A binder to the antibiotic biosynthesis monooxygenase of Streptomyces faces a mixed chemical problem. The site considered here spans a helix, loops and strands, with charged side chains lying among nonpolar ones. Covering the nonpolar groups releases water, but burying a charge without a partner costs energy.

Target sequence: MSGDEHDEPVLTLMWEARAGEGRGDDLLAWARPRAAALRSGRTAPLRTELFRAPPDRVLCLTWWRAEEGAELPELPEPPAELSGRAVHRWRFASVEVWDGDSPAGG

The binder is a nanobody of 117 residues with three variable loops, CDR1, CDR2 and CDR3. Its starting sequence is: QVQLVESGGGLVQAGGSLRLSCAASGIILSIDNMAWYRQDPGKQRALVARIDSNGNTVYDDSVKGRFTISRDNAKNTVHLQMNSLKPEDTAVYYCNAFSFSTLKDYWGQGTQVTVSS

In silico complex, binder last:
Amino acid sequence: MSGDEHDEPVLTLMWEARAGEGRGDDLLAWARPRAAALRSGRTAPLRTELFRAPPDRVLCLTWWRAEEGAELPELPEPPAELSGRAVHRWRFASVEVWDGDSPAGG
Amino acid sequence: QVQLVESGGGLVQAGGSLRLSCAASGIILSIDNMAWYRQDPGKQRALVARIDSNGNTVYDDSVKGRFTISRDNAKNTVHLQMNSLKPEDTAVYYCNAFSFSTLKDYWGQGTQVTVSS
């Protein structure tokens, strides 16, 4: 095969939620252990990151080596008492990476 | 070229231990994850253990408490201490490194681990 590297793409799954007014810290505390535990059988994400933004927003990004369209675990909807709206979910394929410096920092 | 070289495989009795080692060499990129995978005949490679550059680890449930992954970032080496080995641990084990800078996985050639009862 001429490609030499038959790697599946790197997919980025976005989970973005907004808490009820004033409940952002509670939403983050709810999300944190669930994000840390994400996996599918013997598959784990390459990286998981959690973010917060005022007011009351939490973003979880996970990166996976997987075929586009693969079924991958996602955070569930938060409990109704924490949720300000339905979670926004998107799936991306990573296309290109540019660092501010070289990969080794130099 | 990045090259991963595994060592430490072999034949061992059930209940025994092995220590796998893997060193990355060549043009060294920023390596984010290092890992060990296993492959059974006719199956896809499956993650056994992974460690990121901060020391955070992931283990397959079947090896938790028996296997320990560790890493030396300065030398780009990863180790898998395999204790309390069982016949079902028999497989070819592959060293893996992943870099977000390239979005590429790098693989070793594999080392056979055979656990006899």
């Amino acid at each position: 095969m001429s490609g030499d590297e038959h790697d599946e793409p790197v997919l980025t799954l976005m989970w973005e939620a907004r808490a009820g007014e004033g409940r952002g810290d509670d939403l983050l505390a709810w999300a944190r252990p669930r994000a840390a535990a994400l996996r599918s059988g013997r598959t784990a994400p390459l990286r998981t990151e959690l973010f917060r933004a005022p007011p009351d927003r939490v973003l979880c990004l996970t990166w996976w080596r997987a075929e586009e369209g693969a079924e991958l675990p996602e955070l569930p909807e938060p409990p109704a008492e924490l949720s300000g709206r339905a979670v926004h979910r998107w799936r991306f394929a990573s296309v290109e990476v540019w660092d501010g410096d070289s990969p080794a920092g130099g | 070229q990045v090259q991963l070289v595994e060592s430490g495989g072999g034949l061992v009795q059930a209940g025994g231990s092995l220590r796998l080692s893997c060193a990355a060499s060549g043009i060294i990129l920023s390596i984010d994850n290092m890992a060990w995978y296993r492959q059974d005949p006719g199956k896809q490679r499956a993650l056994v253990a992974r460690i990121d550059s901060n020391g955070n680890t992931v283990y397959d449930d079947s090896v938790k408490g028996r296997f320990t992954i560790s890493r030396d970032n300065a030398k780009n080496t990863v180790h898998l201490q395999m204790n309390s080995l069982k016949p079902e641990d028999t497989a070819v084990y592959y060293c893996n490194a992943f870099s977000f800078s390239t979005l590429k996985d790098y693989w070793g050639q594999g080392t056979q681990v055979t656990v006899s009862s």

Residues are numbered sequentially along each chain, not by an antibody scheme. All structures and binding effects here are computational predictions, and none comes from experiment. Each variant is built on and compared with the reference, the best design so far. At first this is the starting nanobody, which has no reliably modelled binding position.

## Variant 1: position 100

What does Phe100→Leu do in the binder's CDR3? Predicted affinity falls. Leucine keeps the position nonpolar while giving up the flat ring, but neither design docks convincingly, so no particular contact can be blamed. The starting design remains the reference.

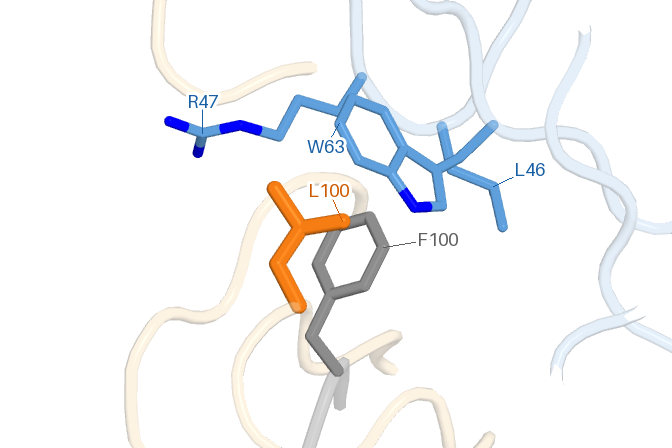
Phe100→Leu with target Leu46, Arg47 and Trp63, showing the old side chain in gray, the new one in orange and target residues in blue. These views use one predicted model apiece and draw its polar contacts as dashes; only those that persist from model to model count as bonds in the text.

## Variant 2: positions 30, 32 and 101

How does the binder respond to Ser30→Trp/Asp32→His/Ser101→Thr? It underperforms in silico. CDR1 gains rings and loses a negative charge, while CDR3 gains a methyl group. Its placement remains uncertain, and the mutations are dropped.

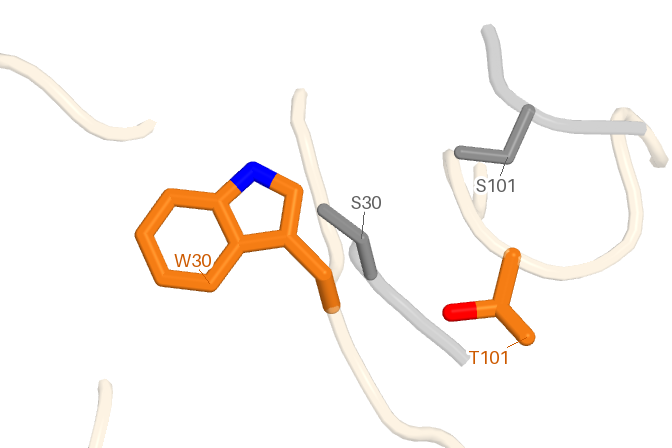
Ser101→Thr and Ser30→Trp, with the old binder superimposed on the new pose and no target residue near enough to draw.

## Variant 3: positions 100, 101 and 103

What follows from rearranging the aromatics of CDR3 with Phe100→Gly/Ser101→Trp/Leu103→Tyr? The combination is predicted to be damaging. Glycine removes a side chain and loosens the backbone, while large rings appear further along the loop. No dependable interface emerges to explain the loss.

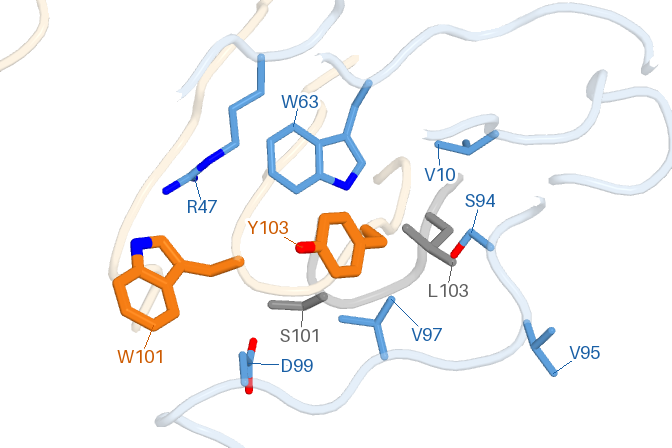
Leu103→Tyr and Ser101→Trp with target Val10, Arg47, Trp63, Val97 and Asp99.

## Variant 4: positions 29, 59 and 105

What is the effect of Leu29→Ala/Tyr59→Trp/Asp105→Asn, one mutation in each loop? Predicted affinity decreases. CDR1 loses nonpolar bulk, CDR2 gains a larger ring and CDR3 loses a charge. With no settled pose to interpret, the cause is unknown, and the reference stands.

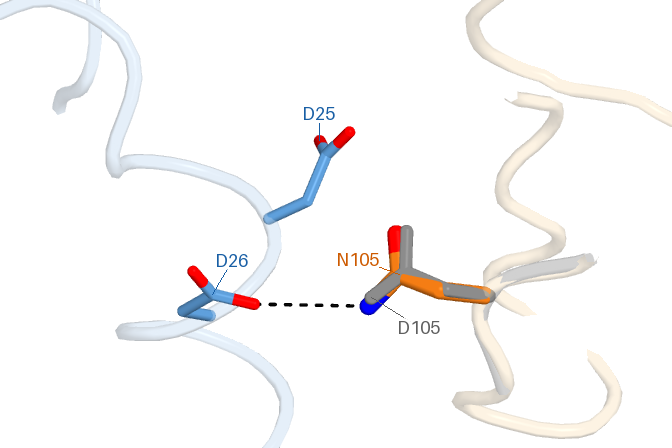
Asp105→Asn with target Asp25 and Asp26, the old binder overlaid on the new pose.

## Variant 5: positions 58 and 101

How does Val58→Trp/Ser101→Ile fare? It underperforms the starting design in silico. CDR2 and CDR3 both offer more nonpolar surface, yet the binder still finds no clear position on the target. Neither mutation can be judged separately.

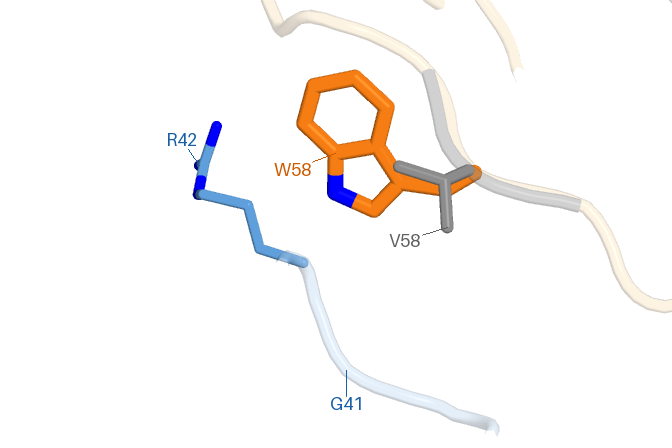
Val58→Trp with target Gly41 and Arg42, the old binder overlaid on the new pose.

## Variant 6: position 105

What happens when Asp105→Glu lengthens an acidic side chain in CDR3? Predicted affinity drops. The charge is unchanged and can reach one methylene further, but there is no trustworthy interface in which to assess that reach. The mutation is set aside.

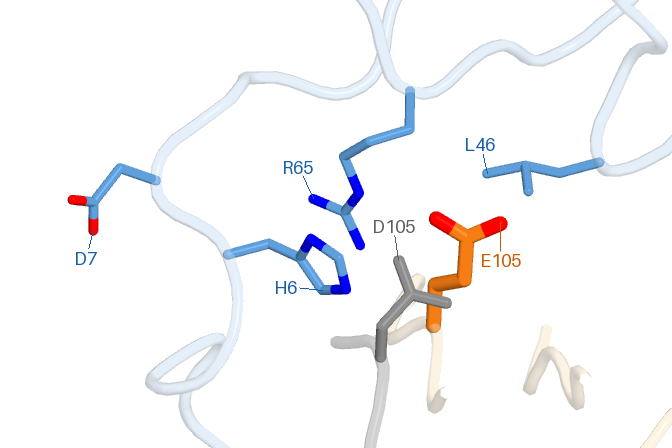
Asp105→Glu with target His6, Asp7, Leu46 and Arg65.

## Variant 7: positions 58, 98 and 103

What comes of Val58→Trp/Phe98→Asn/Leu103→Arg? Predicted affinity rises, and the binder takes up a defined pose for the first time. In CDR2, Trp58 lies against target Ser40, Gly41 and Arg42, where the helix gives way to a loop. Glycine has no side chain, so it plausibly leaves room for a broad ring to approach the backbone.

In CDR3, Asn98 rests on target Leu46. Arg103 packs against target Val10 and Ser94, hydrogen-bonds to both the side chain and backbone of Ser94, and uses its own backbone to bond to target Arg65. Arginine suits such mixed surroundings because it has a nonpolar stem and a polar tip. The credit cannot be divided among the three mutations, which all enter the new reference.

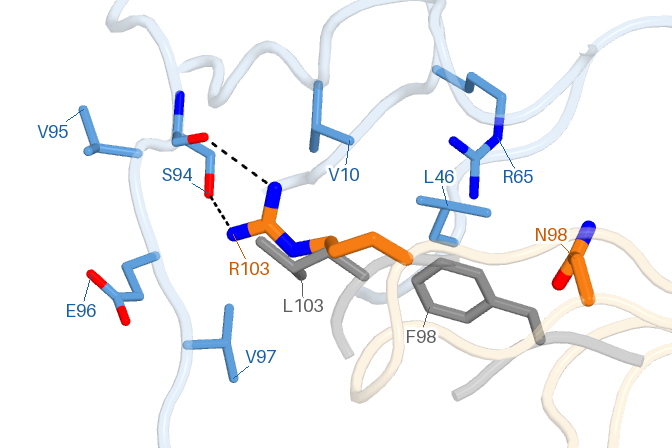
Leu103→Arg and Phe98→Asn with target Val10, Leu46, Arg65 and Ser94.

## Variant 8: positions 56 and 103

What does Asn56→Gly/Arg103→Gln do to this interface? The pair is predicted to be damaging, and the pose becomes uncertain. In the reference, CDR2's Asn56 leans on target Arg39, which glycine has no side chain to do. Glutamine can form hydrogen bonds, but it is shorter than arginine and may not span target Val10 and Ser94. Either loss could be responsible, and the reference stays.

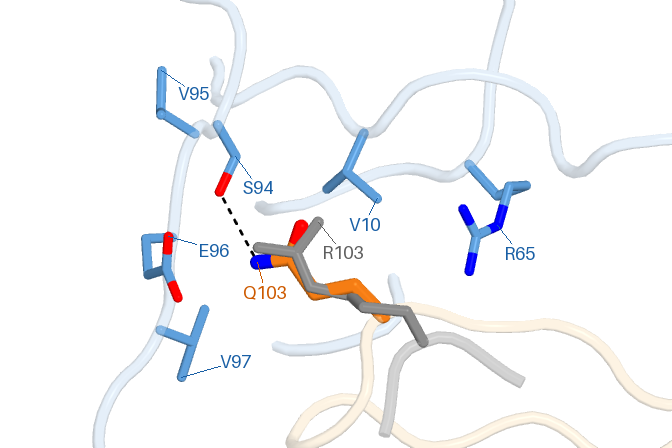
Arg103→Gln with target Val10, Arg65, Ser94 and Val95.

## Variant 9: positions 57 and 103

How does Thr57→His/Arg103→Tyr compare? Predicted affinity falls, although the binder stays docked. Histidine in CDR2 only grazes target Ser40, as threonine does. Tyr103 preserves the packing on target Val10 and Ser94, a hydrogen bond to Ser94 and the backbone link to Arg65. It also reaches Val97, but gives up the bond to the Ser94 backbone.

Elsewhere, binder Asp32 gains a salt bridge with target Arg39, while binder Phe100 leaves target Val97 and binder Ser101 loses its hydrogen bond to target Asp99. The CDR3 losses may outweigh the gains, and the variant is not kept.

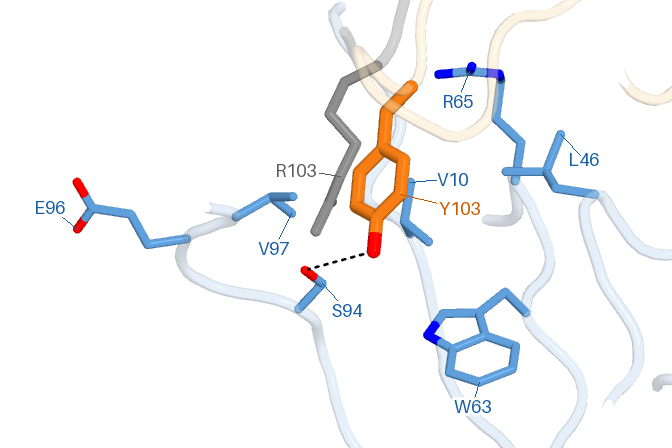
Arg103→Tyr with target Val10, Arg65, Ser94 and Val97.

## Variant 10: positions 98, 100 and 103

What results from Asn98→Tyr/Phe100→Tyr/Arg103→Gln? Predicted affinity falls sharply, leaving no credible pose. In the reference, Asn98 touches target Leu46, and Phe100 nestles among target Leu46, Arg47, Trp63 and Val97. A ring at 98 could crowd this area while glutamine shortens the reach of 103. The hydroxyl added at 100 cannot be judged amid these changes.

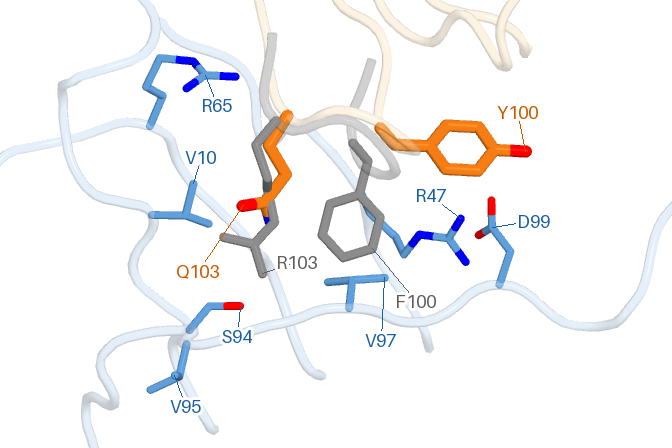
Arg103→Gln and Phe100→Tyr with target Val10, Arg47, Arg65 and Ser94, the variant overlaid on the earlier pose.

## Variant 11: positions 52, 100 and 105

Where does Asp52→Glu/Phe100→Trp/Asp105→Leu leave the binder? It underperforms in silico and no longer docks reliably. CDR2's Asp52 forms a salt bridge with target Arg39 in the reference, and a longer acid may misplace the charge. Tryptophan may be too large for the space Phe100 fills. Leucine puts a nonpolar group where Asp105 brushes the polar target residues His6 and Arg65. Any of these could account for the result.

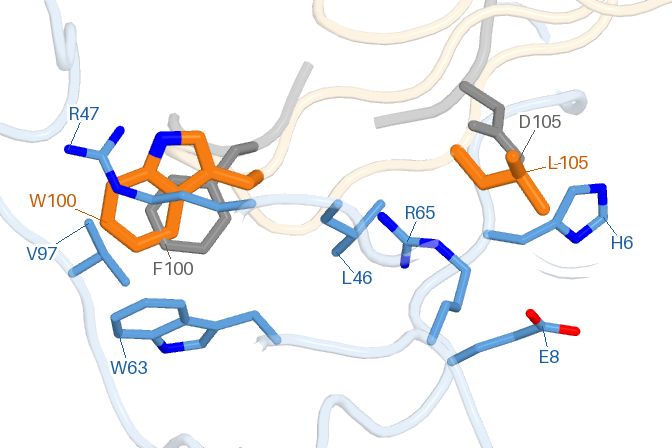
Phe100→Trp and Asp105→Leu with target His6, Leu46, Arg47, Trp63 and Arg65.

## Variant 12: positions 100 and 103

How does CDR3 respond to Phe100→Leu/Arg103→Phe? The pair is predicted to be severely damaging, with no secure pose remaining. Leucine offers less surface to the patch around target Trp63, and phenylalanine's side chain cannot hydrogen-bond to target Ser94. Tyr103 keeps such a bond in variant 9, which hints that a polar tip matters, though the accompanying mutations differ.

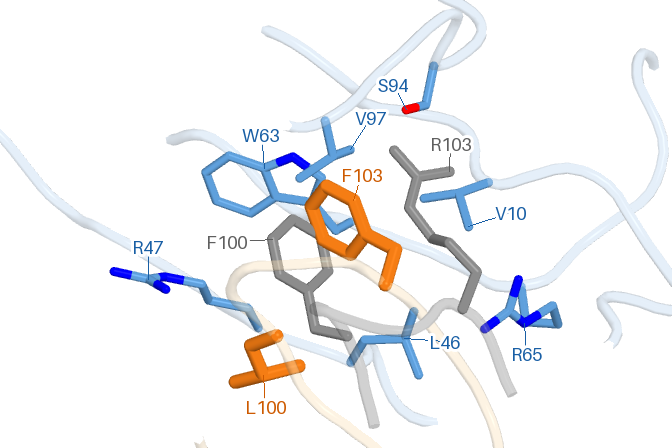
Arg103→Phe and Phe100→Leu with target Val10, Leu46, Trp63 and Ser94.

## Variant 13: position 103

What does Arg103→Val do by itself? Predicted affinity decreases steeply, and the defined pose is lost. This single mutation shows that the reference depends on Arg103. Valine is probably too short to cover target Val10 and Ser94, and its side chain has no hydrogen-bond donor. The backbone could in principle still bond to target Arg65, but that possibility does not hold the binder in place.

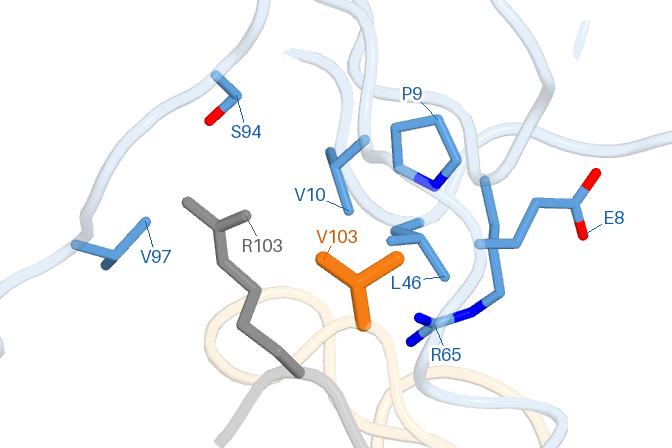
Arg103→Val with target Val10, Arg65 and Ser94, the variant overlaid on the earlier pose.

## Variant 14: position 50

What is the consequence of Arg50→Leu in CDR2? The variant underperforms badly in silico and has no dependable placement. In the reference, Arg50 hydrogen-bonds to the backbone of target Gly41 and Arg42 and packs against Ala44. Exposed loop carbonyls are good partners for arginine's guanidinium group, and leucine has nothing to donate to them. Since nothing else is mutated, these bonds are a likely anchor, and Arg50 stays.

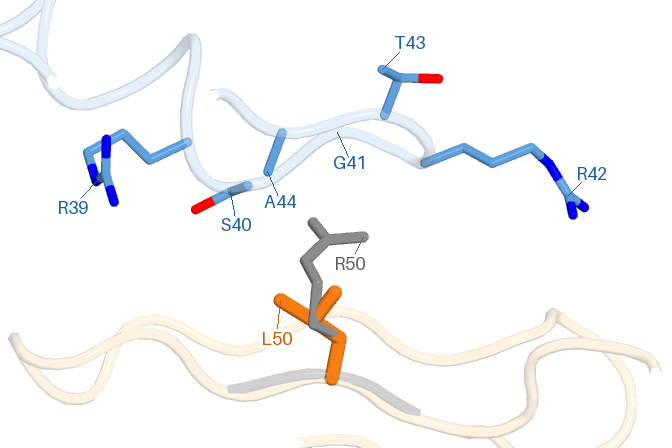
Arg50→Leu with target Gly41, Arg42 and Ala44, the variant overlaid on the earlier pose.

## Variant 15: positions 52, 57 and 58

How does CDR2 respond to Asp52→Ala/Thr57→Asn/Trp58→Asp? Predicted affinity falls a long way, and the docking becomes unreliable. Alanine cannot form the salt bridge to target Arg39, and aspartate cannot cover target Ser40, Gly41 and Arg42 as tryptophan does. Thr57 has little contact to lose, so the other two mutations are the likelier causes. The reference is still variant 7.

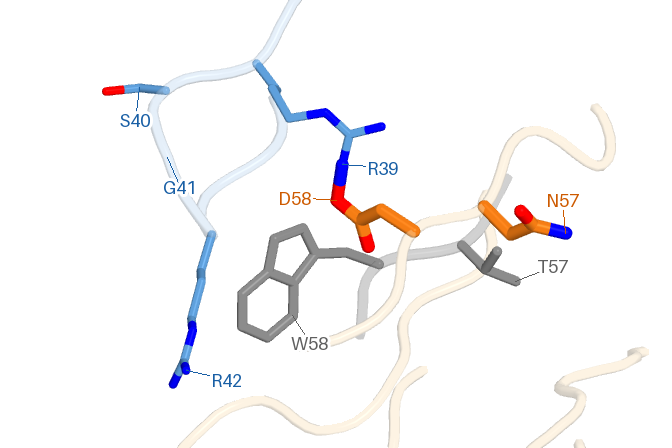
Trp58→Asp and Thr57→Asn with target Arg39, Ser40, Gly41 and Arg42.

## Variant 16: position 105

What does Asp105→Glu do on the present reference? It is predicted to be advantageous. Aspartate only skims target His6 and Arg65, whereas glutamate hydrogen-bonds to His6 and packs against Arg65, presumably thanks to its extra length. Binder Asn98 now also packs against and hydrogen-bonds to Arg65, and binder Arg103 reaches target Val95, although binder Ser101 loses its bond to target Asp99.

The same mutation lowers predicted affinity in variant 6, so extra reach seems useful only once the rest of the binder is positioned. Glu105 joins the reference.

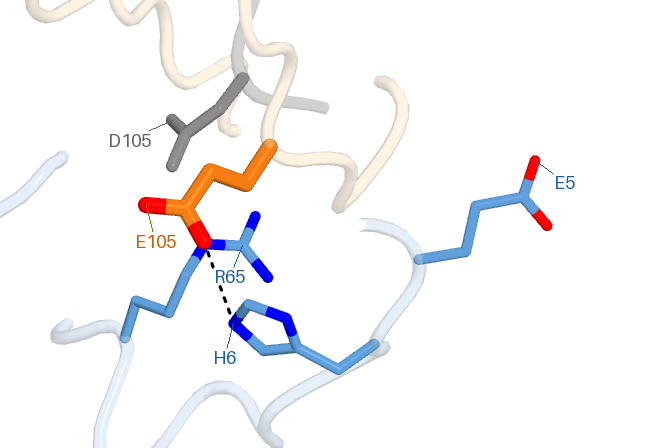
Asp105→Glu with target Glu5, His6 and Arg65.

## Variant 17: positions 58, 100 and 105

What happens with Trp58→Val/Phe100→Leu/Glu105→Asp? Predicted affinity decreases greatly, though a pose survives. Each side chain is smaller and touches less of the target. Val58 keeps Ser40 but loses Gly41 and Arg42, while Leu100 keeps Arg47 and Trp63 but loses Val97. Asp105 loses the bond to His6 and only brushes Glu5 and Arg65.

Binder Asn98 also parts from target Arg65. New contacts from binder Asn33 to target Arg39, Ser101 to Asp99 and Arg103 to Val97 apparently fail to compensate, and variant 16 remains the reference.

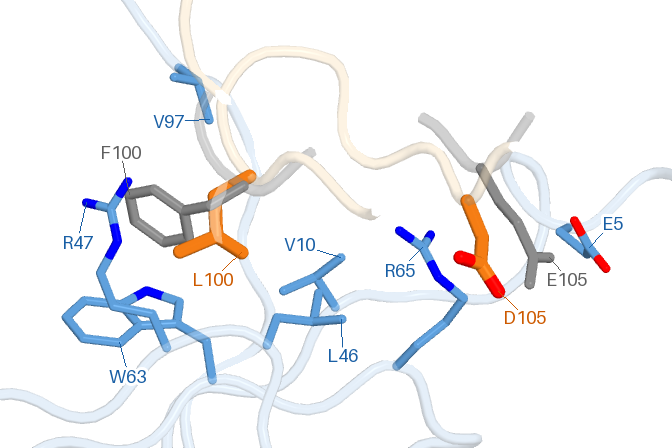
Phe100→Leu and Glu105→Asp with target Glu5, Arg47, Trp63, Arg65 and Val97.

## Variant 18: positions 100 and 101

How does Phe100→Tyr/Ser101→Arg fare? It outperforms the reference in silico. Tyr100 keeps phenylalanine's packing on target Arg47 and Trp63 and touches Leu46 in place of Val97. Ser101 makes only glancing contact with target Val97 and Asp99, whereas Arg101 has the length and charge to form a salt bridge with Asp99.

Binder Asp32 and Asn33 also settle against target Leu46, and binder Arg103 regains packing on Ser94, while binder Asn98 and Glu105 stop packing on Arg65. The salt bridge is a plausible source of the gain, but neither mutation is tested alone. Both are carried forward.

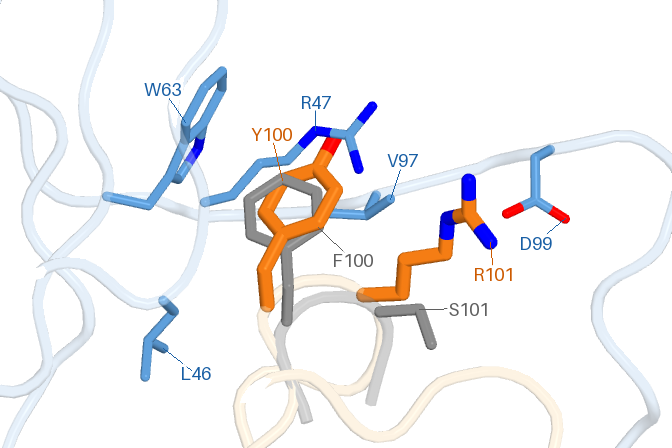
Phe100→Tyr and Ser101→Arg with target Leu46, Arg47, Trp63, Val97 and Asp99.

## What the target asks of a binder

Variant 18 is the best design overall and differs from the start by Val58→Trp/Phe98→Asn/Phe100→Tyr/Ser101→Arg/Leu103→Arg/Asp105→Glu. It far outperforms the start in silico, although its predicted interface carries only moderate confidence.

Final sequence: QVQLVESGGGLVQAGGSLRLSCAASGIILSIDNMAWYRQDPGKQRALVARIDSNGNTWYDDSVKGRFTISRDNAKNTVHLQMNSLKPEDTAVYYCNANSYRTRKEYWGQGTQVTVSS

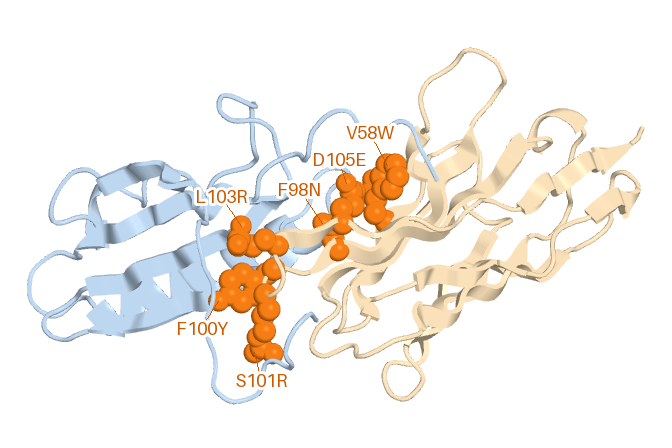
The whole final complex, with the target pale blue, the binder pale orange and side chains that differ from the start as orange spheres.

At the target's helix end and adjoining loop, the predictions favor arginine at binder position 50 to bond to the Gly41 and Arg42 backbone, aspartate at 52 to pair with Arg39, and a broad ring at 58 to cover Gly41 and Arg42. In CDR1, Asp32 and Asn33 flank target Leu46, with Asn33 bonding to the backbone of Pro45.

In CDR3, they favor a small polar residue at 98 between target Leu46 and Arg65, a six-membered aromatic ring at 100 against Leu46, Arg47 and Trp63, and a positive charge at 101 for Asp99. Position 103 does best with arginine, which lies along target Val10, Ser94 and Val95 and bonds to the backbone there, while the binder's backbone at 103 and 104 engages Arg65. Glutamate is preferred at 105 in the docked binder, though it is not among the main final contacts.

The clearest changes to avoid, each tested alone, are leucine at 50 and valine at 103, both of which replace a long hydrogen-bond donor with a shorter nonpolar group. On evidence from combined mutations, the predictions also disfavor shrinking the rings at 58 and 100, enlarging 98 or replacing Asp52.